Editing a nanobody against 7,8-dihydroneopterin aldolase

The starting design was a nanobody modelled with all three CDR loops and part of its framework against a 7,8-dihydroneopterin aldolase from the NPAAA clade.

Target sequence: MASSKSQCLGLGVFVILFSQVFSHTLAQAEATNPAEVEYSDKLILRGFTFYGFHGYAEEERKLGQKFLVDIDAWVDLKPAGKSGNTSDAVDYLKIYKVAKEVLEGPAFNILEHVVEKIATTVLTNHKKISAVRVKVVEPNVAIQDPIKYIGVEILRRRSDLLE

Starting nanobody: QVQLQESGGGLVQAGGSLRLSCTTSGRTSDIAVVSWFRQAPGEEREFVGAILWSSGNTYYADSVKGRFTISRDNAKNTFYLQMNSLKTEDTAVYYCAARTWDATSVSRKDLYWGQGTQVTVSS

The predicted pose of the binder on its target:
């Protein structure tokens, strides 16, 4: 169900803003979506590296695989910017810790589940964050192959938590 | 470079216990994951369990869960596989493997194997 739904989340079910299409960013809706314009400020977290055991198919994954994680978290940065107080800012180290716990925790069969868990946990833990983008890639170690990276990227809004 | 050497294999009665060691040397600070595999004659190599260096989290194959425990001793650069309640089906050559951090985007050798140690469980 999850693997087939993650592959089918790109089906053109775009009548509701983010609820029906989650296998990729909702590019068609996002081209004109006023919610993204409302909170253009974001935290940028790039280049997290973890080793873990996510993935279904190959015995070689059980030797441990490298995963690269990027996160954008949309949050109004004006209060922290004006005050200079850490109490007004979202603690990005706590967002990093969510990614670490998921990537280094129990293995999931598909990366779609990994990114979903990160996104929903970040939103649940940080009420100031209106949306989060999570990208997880698994660098391919086979240099002769034309594909260097396989991964998933999702965008989740706070409204997605109520489904 | 990382070198791995297994030890502690041998003959044990069914229901017994045995502890395997995987002693690491070389650039051991680079180790990210240590995995244990086993291979019986004529069979494919089978995952047994693994430990992440950074968190200490462990993972086990269903066939050994609850009976086998992986641990490490940082002072001795050694990883252990404690095998309890052994069955004849556990008879195999046991290997440890280490994957090291790859700090560059260009592929480097990052996977190292030990030579293996024989475990024989008699009924």
């Amino acid at each position: 169900m999850a693997s087939s739904k993650s592959q089918c989340l790109g089906l053109g079910v775009f009548v509701i803003l983010f609820s029906q299409v989650f296998s990729h960013t909702l590019a068609q809706a996002e081209a004109t979506n006023p919610a993204e314009v409302e909170y253009s400020d974001k935290l940028i977290l790039r280049g997290f590296t973890f080793y873990g055991f996510h993935g279904y198919a190959e015995e070689e994954r059980k030797l441990g695989q490298k995963f690269l994680v990027d996160i954008d978290a949309w949050v109004d940065l004006k209060p922290a910017g004006k005050s200079g107080n850490t109490s007004d800012a979202v603690d990005y180290l706590k967002i990093y810790k969510v990614a670490k716990e998921v990537l280094e925790g129990p293995a999931f069969n598909i990366l779609e589940h990994v990114v979903e868990k990160i996104a929903t946990t970040v939103l649940t833990n940080h009420k100031k964050i209106s949306a989060v983008r999570v990208k997880v890639v698994e660098p391919n170690v086979a240099i002769q192959d034309p594909i260097k990276y396989i991964g998933v990227e999702i965008l989740r809004r706070r409204s997605d938590l109520l489904e | 470079q990382v070198q791995l050497q297994e030890s502690g294999g041998g003959l044990v009665q069914a229901g017994g216990s045995l502890r395997l060691s995987c002693t690491t040397s070389g650039r051991t600070s680079d180790i990210a994951v240590v995995s244990w595999f086993r291979q019986a004659p004529g069979e494919e190599r089978e995952f047994v369990g693994a430990i992440l260096w950074s968190s200490g989290n462990t993972y086990y194959a269903d066939s050994v869960k609850g009976r086998f425990t992986i641990s490490r001793d940082n002072a001795k650069n050694t990883f252990y596989l404690q095998m309890n309640s052994l069955k004849t089906e556990d008879t195999a050559v046991y290997y440890c493997a280490a994957r090291t951090w790859d700090a560059t985007s260009v592929s480097r050798k990052d996977l190292y194997w030990g030579q293996g140690t024989q475990v024989t469980v008699s009924s």

Residues are numbered sequentially along each chain, not by an antibody scheme. The binder's Ala32, Val33, Leu52, Arg99 and Trp101 gathered around target Tyr51, while its Val33, Ala50, Leu52 and Tyr59 lay against target Phe53. CDR2 hydrogen-bonded to target Glu104 and Gly105, and framework aromatics covered target Lys62 and Leu63. All structures and outcomes here are computed predictions, untested by experiment. Each design was made from the best one so far, called the template.

The first design changed Thr100 to Ala and Ser107 to Met in CDR3, and predicted binding was severely compromised. Thr100 had only grazed target Tyr51, and Ser107 had no lasting contact, yet the variant could not be placed reliably. The contacts did not explain so large a loss.

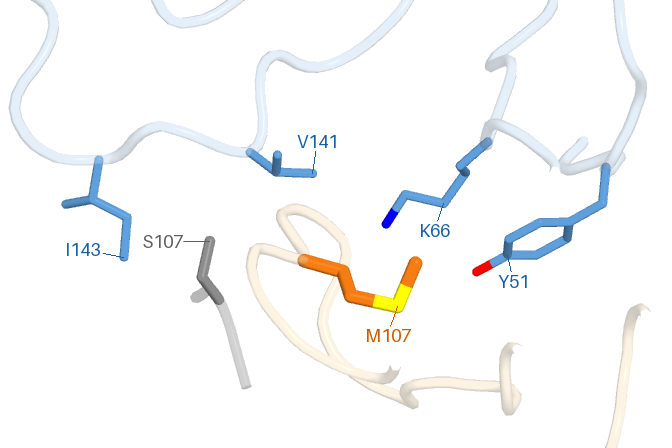
Ser107 to Met, overlaid on the template's pose, with the old side chain gray, the new one orange, and target Tyr51, Lys66, Val141 and Ile143 blue. The close-ups each come from a single predicted structure, whose polar contacts are dashed; the text follows the consensus of the predictions, so the two can differ.

When introduced alone, Arg99 to Tyr in CDR3 greatly impaired predicted binding. Arginine had rested on target Tyr51 and hydrogen-bonded to the backbone of target Gly64, whereas tyrosine gave no dependable pose. A rigid ring may be a poor substitute for a long, flexible chain tipped with hydrogen-bond donors.

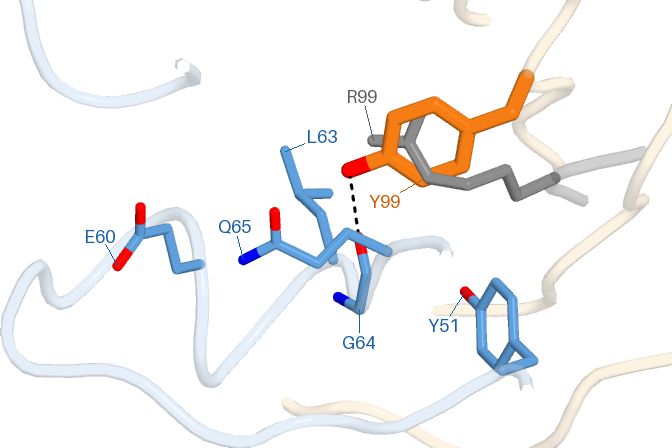
Arg99 to Tyr, with target Tyr51, Leu63 and Gly64.

With Trp101 to Leu and Ser107 to Phe in CDR3, the binder was expected to grip the target far worse. Trp101 had covered target Thr49 and Tyr51, Ser107 had no regular partner, and the new binding mode was uncertain. Losing the broad indole surface was a plausible cause, but the added phenylalanine could also have contributed.

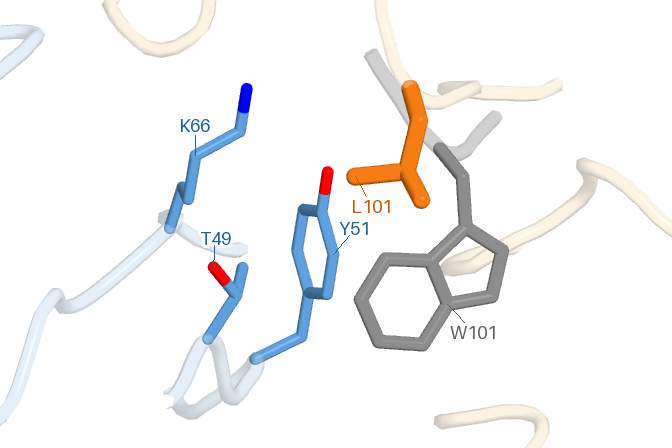
Trp101 to Leu, with target Thr49, Tyr51 and Lys66.

With Asp102 to Phe and Ser107 to Met in CDR3, the target was predicted to be engaged worse than by the template. The backbone of Asp102 had hydrogen-bonded to target Tyr51 and Lys66. Phe102 kept no stable contact, and Met107 only brushed target Leu63. Binder Trp101 gained contact with target Phe50 and a backbone hydrogen bond to target Lys66, suggesting that the loop had resettled.

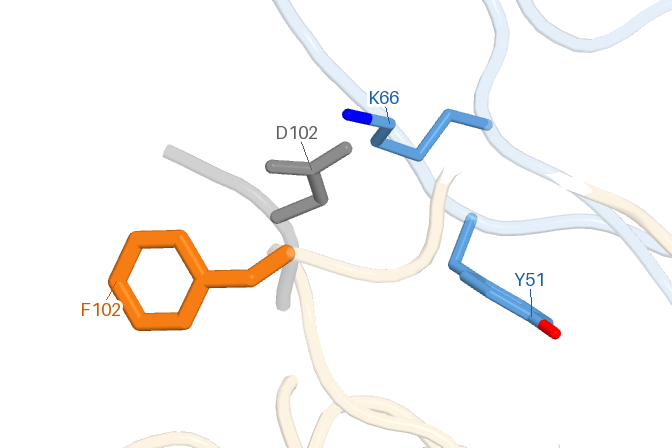
Asp102 to Phe, with target Tyr51 and Lys66.

After Ser55 to Arg in CDR2, computed binding deteriorated sharply. Serine had lightly touched target Glu104, so a positive charge might have seemed suitable, but no convincing pose emerged. Arginine may have been too bulky for this spot, though the contacts gave no answer.

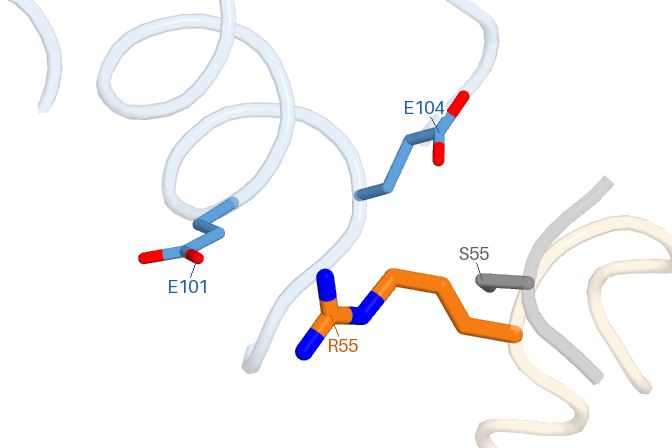
Ser55 to Arg, with target Glu101 and Glu104.

With Val33 to Ile in CDR1 and Arg99 to Glu in CDR3, the design ranked far below the template as a predicted binder. Both original residues had met target Tyr51 and Gly64, and Val33 also touched target Phe53. The variant had no trustworthy placement. Either extra bulk or a shorter, oppositely charged side chain could have disturbed the centre of the interface.

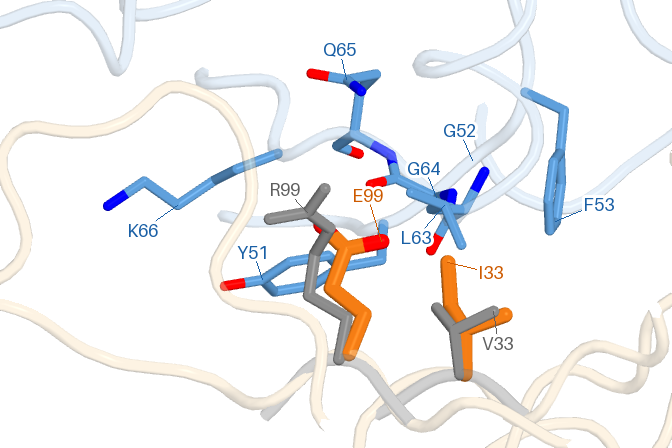
Val33 to Ile and Arg99 to Glu, overlaid on the template's pose, with target Tyr51, Phe53 and Gly64.

The next design changed Arg108 to Glu in CDR3, and binding was predicted to improve. Arginine had made no lasting contact, whereas glutamate lay against target Leu63, and the pose shifted. Binder Ser55 gained a hydrogen bond to target Glu104, and the backbones of binder Trp101 and Ala103 bonded to target Lys66 and Asn140, respectively. Hydrogen bonds from binder Ser35, Arg99 and Asp102 to target Lys62, Gly64 and Tyr51, respectively, were lost. Since leucine offers no charge to pair with, the benefit may have come from the overall reseating. This design became the template.

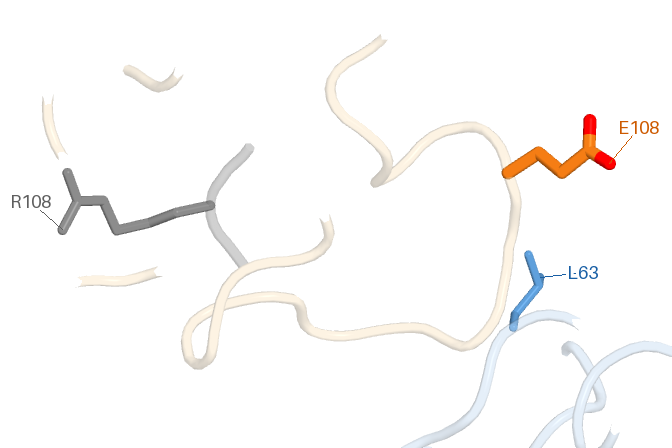
Arg108 to Glu beside target Leu63, with the old binder laid onto the new pose.

When introduced together, Asn57 to Asp in CDR2 and Val106 to Ile in CDR3 impaired modelled binding. Asp57 still touched target Glu104 but lost the hydrogen bond to its backbone, and binder Ser55 lost its bond to that residue too. Aspartate lacks asparagine's donor group and brings a like charge near glutamate. Ile106 kept valine's contacts with target Glu59, Gln65 and Ala142 but not Leu63 or Asn140, so either edit could have been responsible.

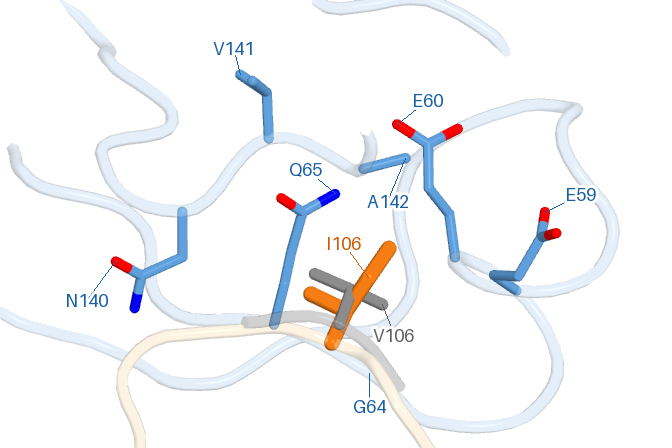
Val106 to Ile, with target Glu59, Gln65, Asn140 and Ala142.

With Tyr59 to Leu in CDR2 and Arg99 to Met in CDR3, the binder's predicted grip was far weaker. Leu59 retained contact with target Phe53 and reached target Arg61, but lost tyrosine's hydrogen bonds to the backbone of target Glu104 and Gly105. Met99 lay on target Tyr51 and Leu63 without the hydrogen bond that arginine made to Tyr51 in this template. Binder Ser55 also lost its bond to target Glu104. Both edits kept packing while removing polar groups, which probably mattered.

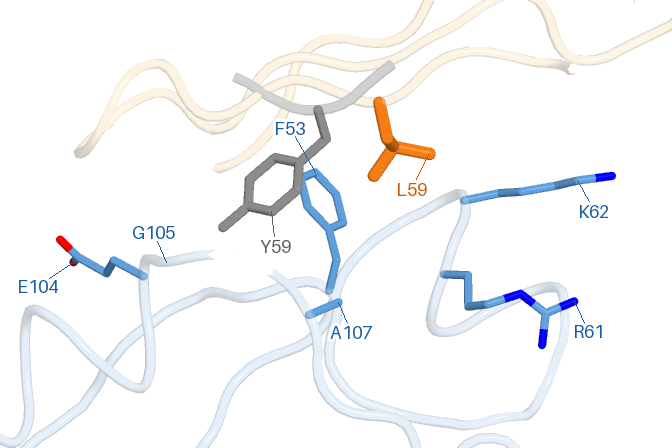
Tyr59 to Leu, with target Phe53, Arg61, Glu104 and Gly105.

With Ser105 to Thr and Leu111 to Phe in CDR3, the target was predicted to be engaged better than by the template. Leu111 had only skimmed target Leu63, whereas Phe111 packed against it. Thr105 gave up serine's faint contact with target Asn140. Binder Arg99 regained its bond to the backbone of target Gly64, and the backbone of binder Ala103 bonded to target Lys66, although binder Val106 left target Glu59 and Leu63. Fuller hydrophobic cover from the phenyl ring was the likelier explanation, but neither edit was tried alone. Both joined Glu108 in the template.

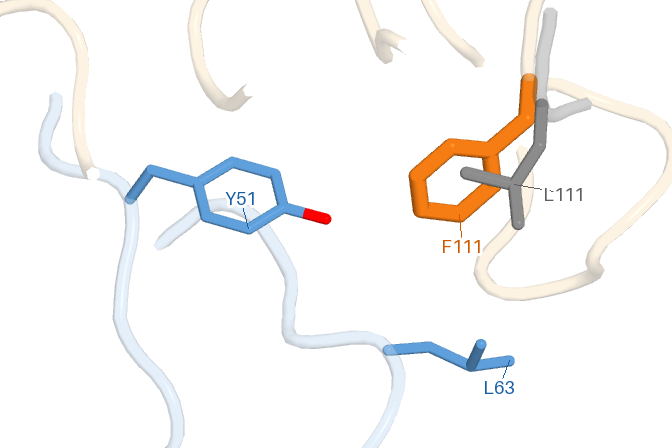
Leu111 to Phe, with target Tyr51 and Leu63.

After Leu52 to Trp in CDR2 and Arg99 to Tyr in CDR3, computed binding deteriorated. Trp52 kept leucine's contacts with target Tyr51 and Glu104, adding target Phe53 and a bond to the Tyr51 backbone. Tyr99 touched target Tyr51 and Lys66 but made none of arginine's hydrogen bonds. New contacts formed with target Lys62 and Glu101, while binder Tyr59 lost its bonds to the target backbone and binder Val33 left Phe53. The larger rings seemed to gain contacts at the expense of more useful ones.

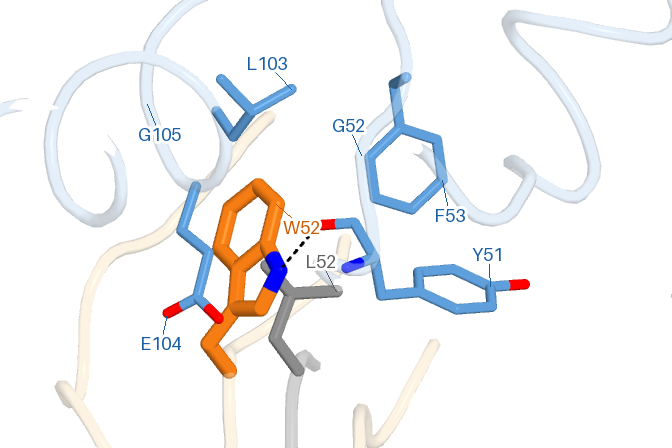
Leu52 to Trp, with target Tyr51, Phe53 and Glu104.

With Ala32 to Thr in CDR1 and Tyr59 to Ile in CDR2, the design ranked far below the template in predicted binding. Thr32 touched target Tyr51 as alanine had, but binder Trp101 lost its hold on that ring. Ile59 kept only target Phe53, which binder Val33 no longer reached. As with leucine at position 59, the hydrogen bonds to target Glu104 and Gly105 were gone, a likely part of the loss.

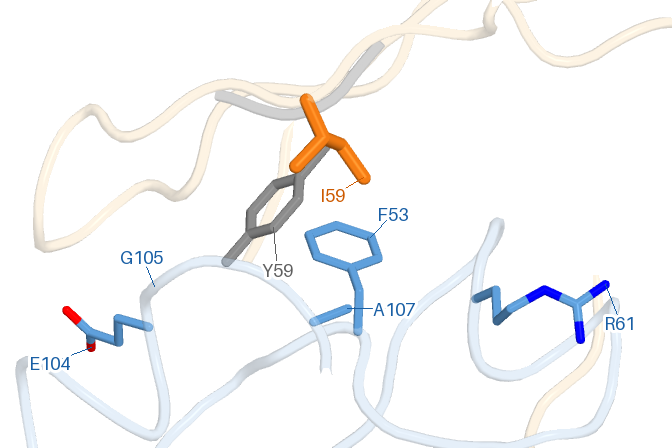
Tyr59 to Ile, with target Phe53, Glu104 and Gly105.

Another design changed Ala32 to Val in CDR1 and Thr105 to Val in CDR3, and binding was expected to be compromised. Val32 stayed on target Tyr51, and Val105 made a glancing contact with target Asn140. Binder Val106 recovered target Glu59 and Leu63, but binder Glu108 left Leu63 and Trp101 again left Tyr51. Both designs with a branched residue at position 32 lost that tryptophan contact, which suggested crowding.

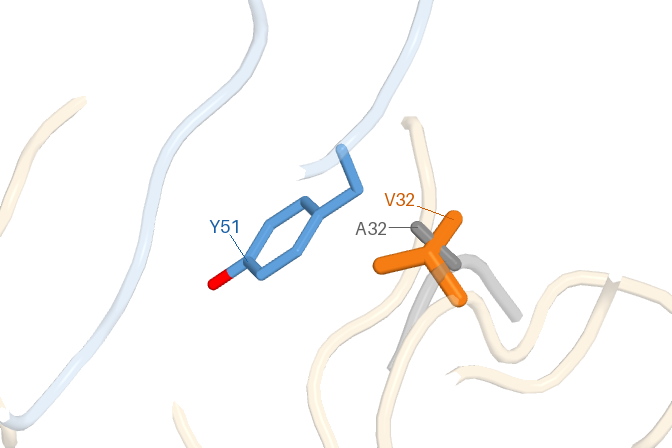
Ala32 to Val, with target Tyr51.

When introduced alone, Thr104 to Ser in CDR3 had no appreciable effect on predicted binding. A marginal touch on target Asn140 became a hydrogen bond from the binder's backbone. Neither that bond nor threonine's methyl group appeared decisive, and the template kept Thr104.

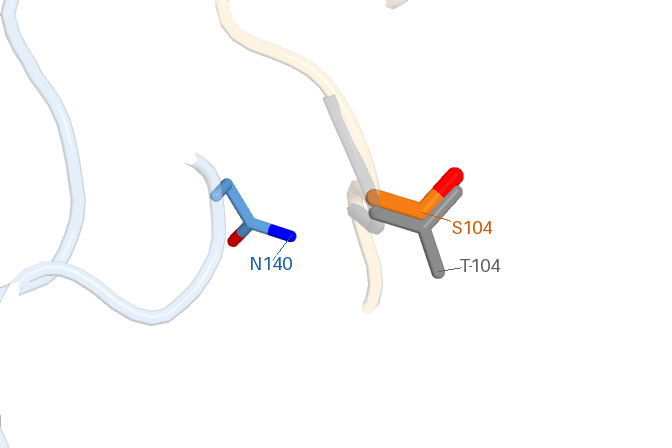
Thr104 to Ser, with target Asn140.

With Asn57 to Lys and Tyr59 to Ser in CDR2, the binder was modelled to grip the target far worse. Lys57 touched target Gly105 instead of bonding to the backbone of target Glu104. Ser59 still met target Phe53, but bonded to the backbone of target Lys62 rather than Glu104 and Gly105. Binder Val33 and Ala50 also came away from Phe53. Serine's hydroxyl probably lacked tyrosine's reach, although the lysine may have shared the blame.

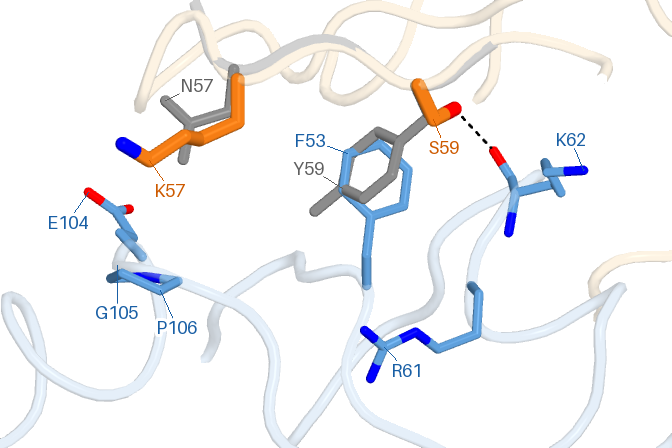
Asn57 to Lys and Tyr59 to Ser beside target Phe53, Lys62, Glu104 and Gly105, with the old binder laid onto the new pose.

The best design overall carried Ser105 to Thr, Arg108 to Glu and Leu111 to Phe, all in CDR3. It ranked far above the start as a predicted binder, and its interface was modelled with confidence.

Final nanobody: QVQLQESGGGLVQAGGSLRLSCTTSGRTSDIAVVSWFRQAPGEEREFVGAILWSSGNTYYADSVKGRFTISRDNAKNTFYLQMNSLKTEDTAVYYCAARTWDATTVSEKDFYWGQGTQVTVSS

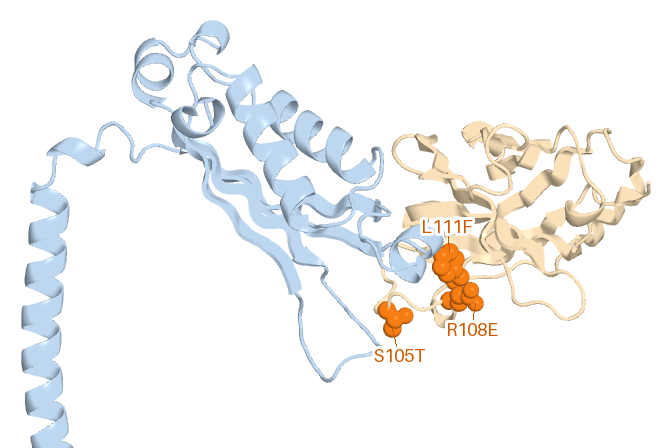
The whole final complex, with the target pale blue, the binder pale orange and the side chains that differ from the start as orange spheres.

The predictions favored a binder that surrounded target Tyr51 and Phe53 with a small Ala32, the modest hydrophobic side chains of Val33, Ala50 and Leu52, a long hydrogen-bonding Arg99 and a broad aromatic Trp101. Along target Lys100, Glu104 and Gly105, they favored neutral hydrogen-bonding residues in CDR2: Ser54, Ser55, Asn57 and especially Tyr59, whose ring also covered Phe53. CDR3 held target Lys66 through backbone hydrogen bonds, and the room for improvement appeared to lie near target Leu63, with glutamate at binder position 108 and probably an aromatic ring at 111. The predictions disfavored arginine at binder position 55 and tyrosine at 99. Less certainly, because those edits came in pairs, they also argued against branching at 32, a charge at 57, large hydrophobic residues at 107, and the other replacements tried for Tyr59, Arg99 and Trp101.